# Mutating a nanobody against a universal stress protein

Target, the universal stress protein from Thermodesulforhabdus norvegica: MEDRILAVINGKELLRETLVRACEFAARTSAAVLVLVVLQEDSDCLLESEIRSRIEPLIDEQRLNGINVEYFIVWGDVRREVIRFIVEHNVNSVVWPFVENEEILSAAVQVQRVTGCRVEFVRSRMKQ

Starting nanobody (both chains are numbered sequentially): QVQLQESGGGLVQAGGSLRLSCAASERTLDLFIMGWFRQAPGREREFLAQIIAIIDFTYYAESVKDRTTISRDNAKNTVYLEMNNLNADDTGIYFCAAQEIGGMKKMWEWNYWGQGTQVTVSS

Computed backbone of the complex, before any changes:
Amino acid sequence: MEDRILAVINGKELLRETLVRACEFAARTSAAVLVLVVLQEDSDCLLESEIRSRIEPLIDEQRLNGINVEYFIVWGDVRREVIRFIVEHNVNSVVWPFVENEEILSAAVQVQRVTGCRVEFVRSRMKQ
Amino acid sequence: QVQLQESGGGLVQAGGSLRLSCAASERTLDLFIMGWFRQAPGREREFLAQIIAIIDFTYYAESVKDRTTISRDNAKNTVYLEMNNLNADDTGIYFCAAQEIGGMKKMWEWNYWGQGTQVTVSS
């Protein structure tokens, strides 16, 4: 009966912000957090390694705060992999990085349309 | 509110192939997971294959995956099941089914069913 919140990570941009925002929602709702990293098929292994090194300490920190969180890495098209993941894991909410990339933002719109999941975009903090 | 109609059943020789069609109406396949099931006399309904139509992602029951293909034709709003190397155990009623990918209260069950089409495999 536990709600499942998906944090979509498509690179290093807004990685921390997206993961943390999903965990903040989970703290209020007792939901589980699933972090899905989607890498392009032609990504080099240094990118994967750097993403793992950034995610693992964040996940450890969130687990110490009582959040049920785990992560997954897949290679492929972001729209395809996210829709597949939502179906396979019965996800009901998605946290998505608001990067300036029309393909990535278009994918979020299509995910929302097809799956009906609530999608929340995460942005950089505004500067004063 | 998708309506499903199977066709293509009938008598098939052992070692032969079947190709079933499931025409969907009222709504586009892109919003559904489409599936094929069968039921032999005296047995429970058995899952065979499914497709997440919008991304063409397929999944097959292990027992049939080496000889079975599920596919779609968007222009005809139709899903197909092909199965090769048939034997007597493949005799039964074959059903097309659909479930919505997302939306409100989700059912882990298949909500929409066709009437079924009989396939009989003879020696």
């Amino acid at each position: 009966m536990e709600d499942r919140i998906l944090a979509v990570i498509n690179g290093k941009e807004l990685l921390r912000e997206t993961l943390v925002r999903a965990c903040e929602f989970a703290a209020r709702t007792s939901a589980a957090v699933l972090v899905l990293v989607v890498l392009q098929e032609d990504s080099d292994c240094l990118l994967e390694s750097e993403i793992r090194s950034r995610i693992e300490p964040l996940i450890d920190e969130q687990r110490l705060n009582g959040i049920n969180v785990e992560y997954f890495i897949v290679w492929g098209d972001v729209r395809r992999e996210v829709i597949r993941f939502i179906v396979e894991h019965n996800v009901n909410s998605v946290v998505w990085p608001f990067v300036e990339n029309e393909e990535i933002l278009s994918a979020a719109v299509q995910v929302q349309r097809v799956t009906g999941c609530r999608v929340e975009f995460v942005r950089s903090r505004m500067k004063q | 509110q998708v309506q499903l109609q199977e066709s293509g059943g009938g008598l098939v020789q052992a070692g032969g192939s079947l190709r079933l069609s499931c025409a969907a109406s009222e709504r586009t396949l892109d919003l559904f997971i489409m599936g094929w099931f069968r039921q032999a006399p005296g047995r429970e309904r058995e899952f065979l294959a499914q497709i997440i139509a919008i991304i063409d992602f397929t999944y097959y029951a292990e027992s049939v995956k080496d000889r079975t293909t599920i596919s779609r034709d968007n222009a005809k709003n139709t899903v197909y099941l092909e199965m090769n190397n048939l034997n007597a155990d493949d005799t039964g009623i074959y059903f097309c089914a659909a479930q919505e990918i997302g939306g409100m209260k989700k059912m882990w069950e298949w909500n929409y069913w066709g009437q079924g089409t009989q396939v009989t495999v003879s020696s």

All structures and binding outcomes here are computed predictions, and none has been measured.

Trial 1. With I33L+I55Q+G103E, predicted affinity falls sharply from that of the starting design. Originally, binder I33 rests against target V87, while binder I55 lies against target R80, I83 and R84 and hydrogen-bonds to R80 through its backbone. Binder G103 has no stable contact. The variant cannot be placed reliably on the target. Making I55 polar is a plausible cause, but the three mutations cannot be separated.

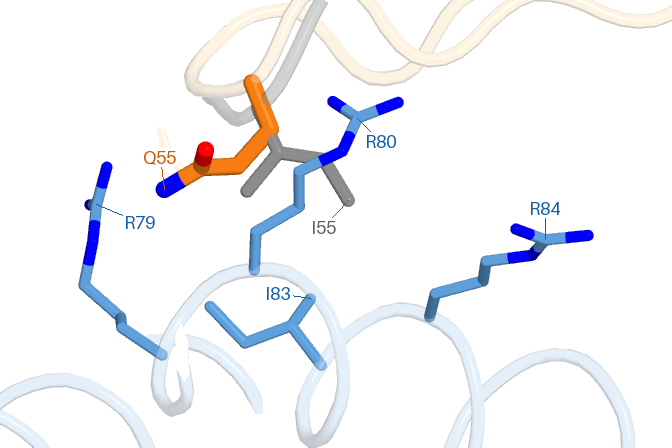
I55Q overlaid on the earlier pose near target R79, R80, I83 and R84, with the old side chain gray, the new one orange and target residues blue. Here and below, any dashes link polar atoms that lie close in one sampled model; the text counts only contacts that most of the models share.

Trial 2. G102D makes the modelled interaction much weaker. The binder's glycine only grazes target V114 and T115, and the aspartate variant has no dependable binding position. Those target residues end a helix, where exposed backbone carbonyls may disfavor a nearby negative charge.

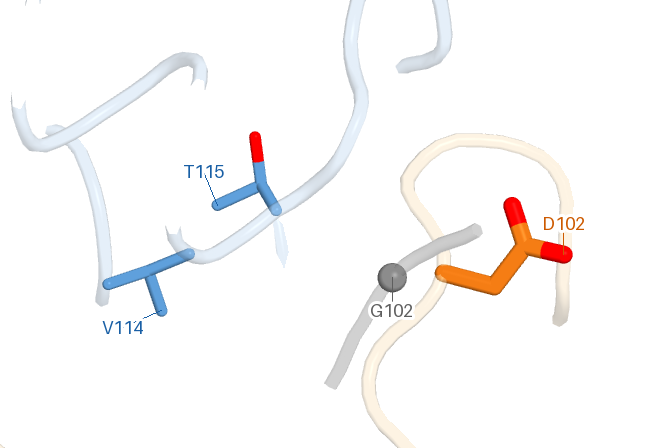
G102D overlaid on the earlier pose beside target V114 and T115.

Trial 3. I33R+I54V+D56S is predicted to bind far worse. Before the change, binder I33 touches target V87, binder I54 covers target I83 and V114, and binder D56 brushes target R80. Afterward, the model finds no convincing arrangement. Arginine may suit the nonpolar V87 poorly, though no single mutation can be blamed.

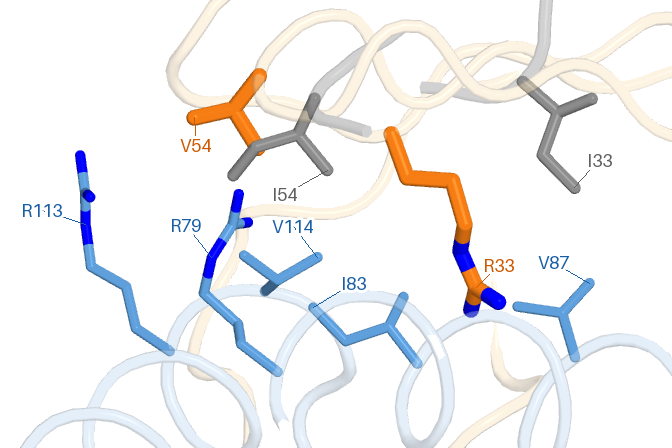
I54V and I33R with target R79, I83, V87, R113 and V114.

Trial 4. G103R is predicted to boost binding and becomes the best design so far. Neither glycine nor arginine at this position in the binder's CDR3 loop holds a lasting contact with the target, so the contacts do not explain the gain.

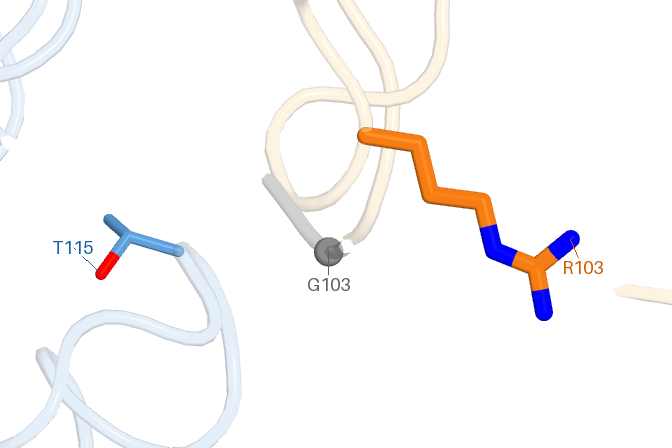
G103R near target T115.

Trial 5. Adding G102Y lowers predicted affinity. The binder's glycine skims target V114, T115 and G116, whereas tyrosine settles against G116 alone. A new contact does not guarantee an improvement, and the rigid ring may fit this helix end awkwardly.

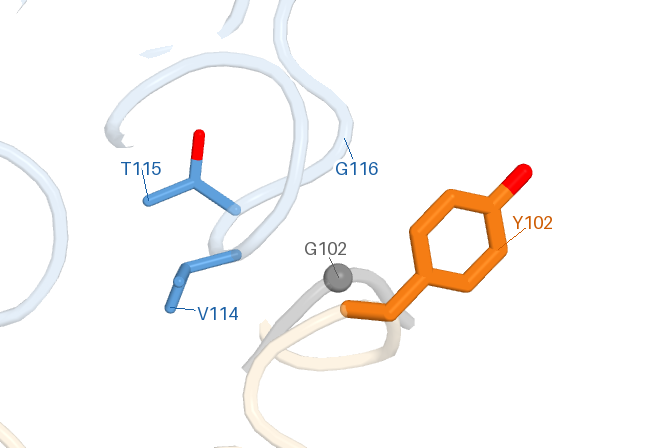
G102Y with target V114, T115 and G116.

Trial 6. F57Q is predicted to diminish binding severely. The binder's phenylalanine lies against target R84, and with glutamine no trustworthy complex emerges. An aromatic ring offers arginine a broad, flat surface, which a flexible amide probably cannot replace.

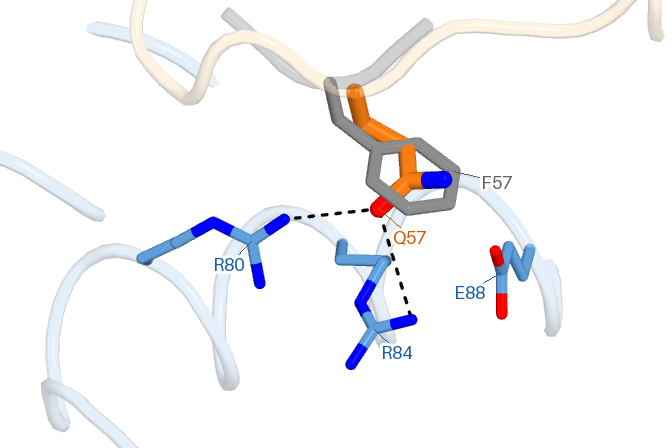
F57Q with target R80, R84 and E88.

Trial 7. With G102R, the design is predicted to bind more tightly, and the mutation joins G103R in the best design so far. Binder R102 presses against target T115 and G116, which glycine only skimmed, and binder K105 gains a hydrogen bond to the backbone of target V91. Given the aspartate and tyrosine results, a flexible, positive side chain seems to suit this helix end.

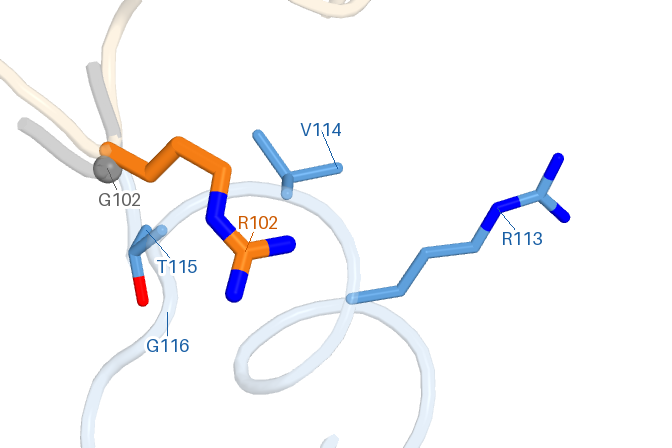
G102R with target R113, V114, T115 and G116.

Trial 8. I55F causes a large drop in predicted affinity. The binder's isoleucine spans target R80, I83 and R84. Phenylalanine reaches R79 and R80 instead, with a backbone hydrogen bond to R80. Binder I101 also loses target V114, and binder K105 loses its bond to target V91. The ring is hydrophobic but apparently the wrong shape for this spot.

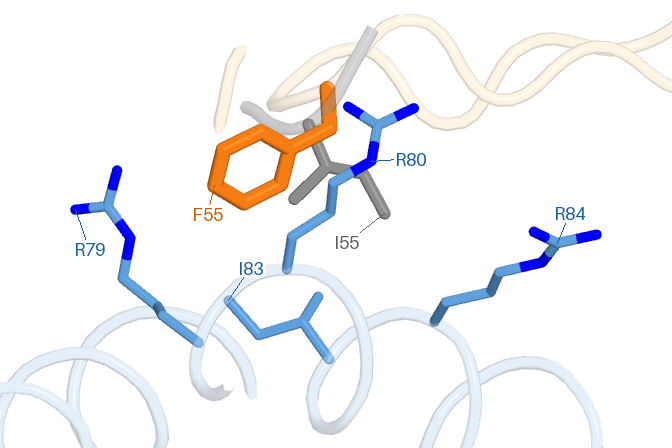
I55F with target R79, R80, I83 and R84.

Trial 9. Y59K strengthens the modelled interaction and is carried forward in the best design so far. In the binder's CDR2, tyrosine's hydrogen bond to target E88 gives way to a lysine salt bridge, and F57 now touches E88 too. Pairing opposite charges likely helps, even though the bond from binder K105 to target V91 disappears.

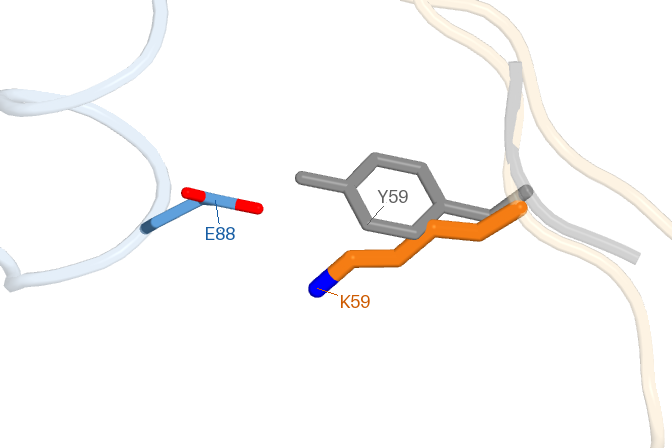
Y59K with target E88.

Trial 10. The I33Q variant is predicted to bind more weakly. Isoleucine's light touch on target V87 is gone with glutamine. Binder I52 also loses V87, and binder F57 loses target R84 and E88. A new backbone hydrogen bond from binder I55 to target R84 and a salt bridge from binder D56 to target R80 evidently do not compensate. I33 may help hold the nearby binder side chains in place.

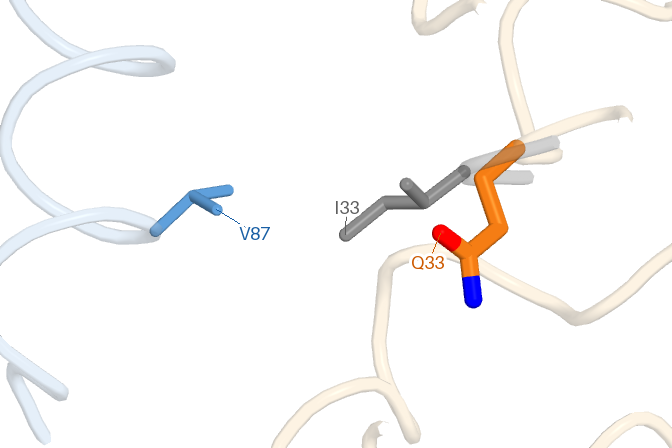
I33Q with target V87.

Trial 11. Predicted affinity falls steeply with E100R. The binder's glutamate has no consistent target contact, while arginine hydrogen-bonds to the backbone of target V114. However, the nanobody shifts, separating its I54 from target I83, its R102 from target T115 and its M104 from target V87. The lost packing probably outweighs the new bond.

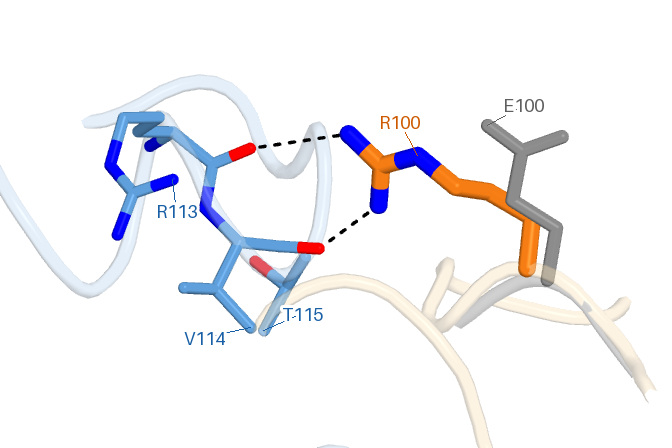
E100R with target R113, V114 and T115.

Trial 12. I54A+F57Y+W108E is predicted to bind better, and all three mutations enter the best design so far. Binder A54 gives up isoleucine's contact with target I83, keeps target V114 and gains a backbone hydrogen bond to target R79. Binder Y57 stays against target R84 and now hydrogen-bonds to target E88, as its hydroxyl allows. Binder position 108 has no stable contact before or after. Elsewhere, binder D30 forms a salt bridge with target R113, and binder L31 leaves target V114. The new polar contacts may explain the gain, but no mutation can be credited alone.

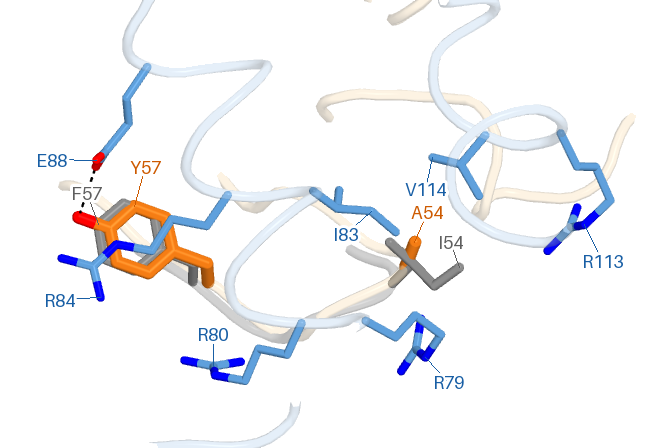
F57Y and I54A with target R79, R80, I83, R84, E88, R113 and V114.

Trial 13. E100R, now on the updated design, makes the modelled interaction far weaker. This time neither glutamate nor arginine keeps a contact with the target, so contacts offer no explanation. The two results together suggest that binder E100 matters indirectly, perhaps by supporting the shape or charge balance of CDR3.

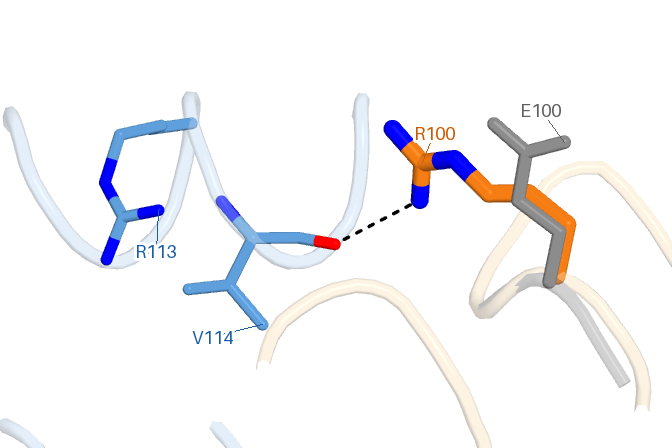
E100R with target R113 and V114.

Trial 14. F32T is predicted to diminish binding. Neither side chain at this binder CDR1 position steadily engages the target, and the only contact gained is a hydrogen bond from binder R102 to the backbone of target R113. The contacts leave the decline unexplained.

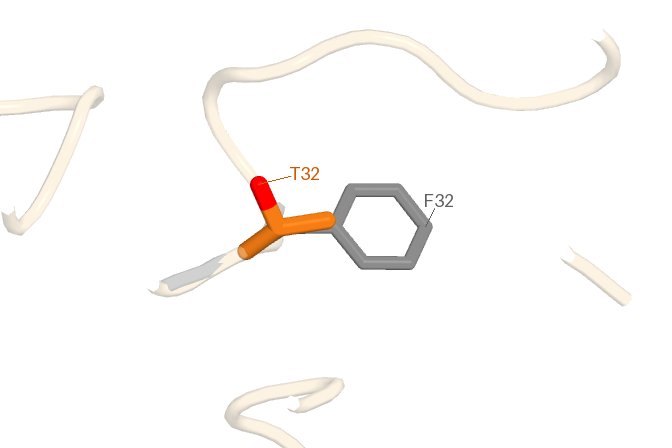
F32T, with no target residue close enough to be drawn.

Trial 15. D56N leaves predicted affinity about the same and is not adopted. The binder's aspartate brushes target R80 and asparagine has no lasting contact, while binder K105 gains a hydrogen bond to the backbone of target N90. The negative charge at position 56 appears dispensable.

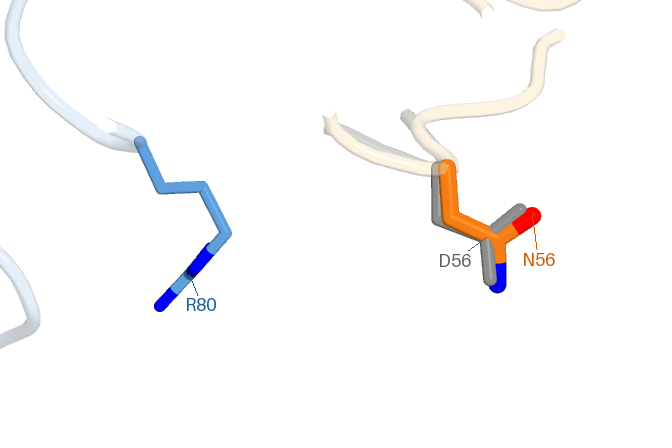
D56N with target R80.

Trial 16. With I55T, the nanobody is predicted to bind much more weakly. Threonine keeps isoleucine's backbone hydrogen bond to target R80 and its packing against target R80 and I83, but no longer reaches R84. Both side chains branch near the backbone, so isoleucine's extra length and nonpolar surface are likely what count.

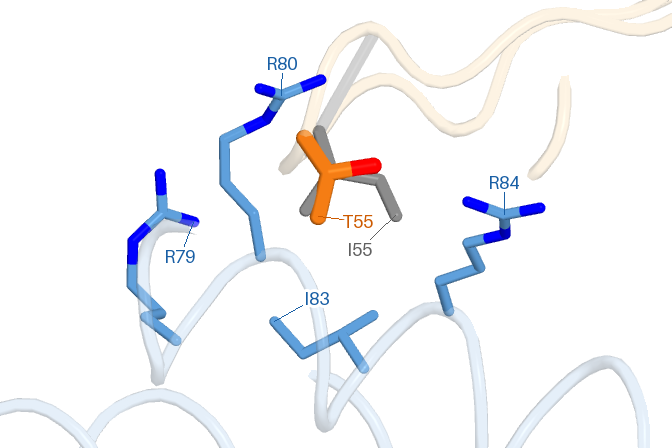
I55T with target R79, R80, I83 and R84.

The best design overall comes from trial 12 and carries I54A+F57Y+Y59K+G102R+G103R+W108E. It has a confidently modelled interface and is predicted to bind far better than the starting nanobody.

Final sequence: QVQLQESGGGLVQAGGSLRLSCAASERTLDLFIMGWFRQAPGREREFLAQIIAAIDYTKYAESVKDRTTISRDNAKNTVYLEMNNLNADDTGIYFCAAQEIRRMKKMEEWNYWGQGTQVTVSS

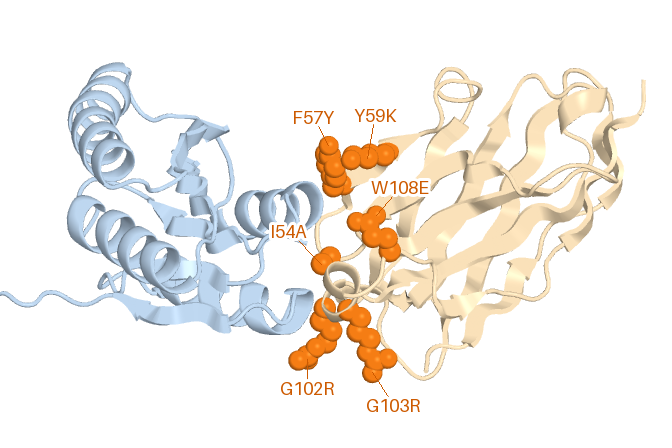
The whole final complex, with the target pale blue, the binder pale orange and side chains that differ from the start as orange spheres.

Along the target helix bearing R79 to E88, the predictions favor isoleucine at binder position 55, spanning target R80, I83 and R84, and an aromatic ring at binder position 57 against R84. Nonpolar binder I52 and M104 cover target V87. Target E88 seems to welcome a positive or hydrogen-bonding partner: lysine at binder position 59 improves predicted binding, although binder Y57 is its partner in the final model. Binder A54 bonds to target R79 through its backbone, but was tested only in combination.

Around target R113 to G116, the predictions favor arginine at binder position 102. There, binder I101 provides nonpolar packing on target V114 and T115, and binder D30 pairs with target R113. Arginine at binder position 103 is also favored, without a clear contact.

On the binder, the predictions argue against phenylalanine or threonine at 55, glutamine at 33 or 57, and aspartate or tyrosine at 102. They also favor keeping binder F32 and E100, even though neither steadily touches the target.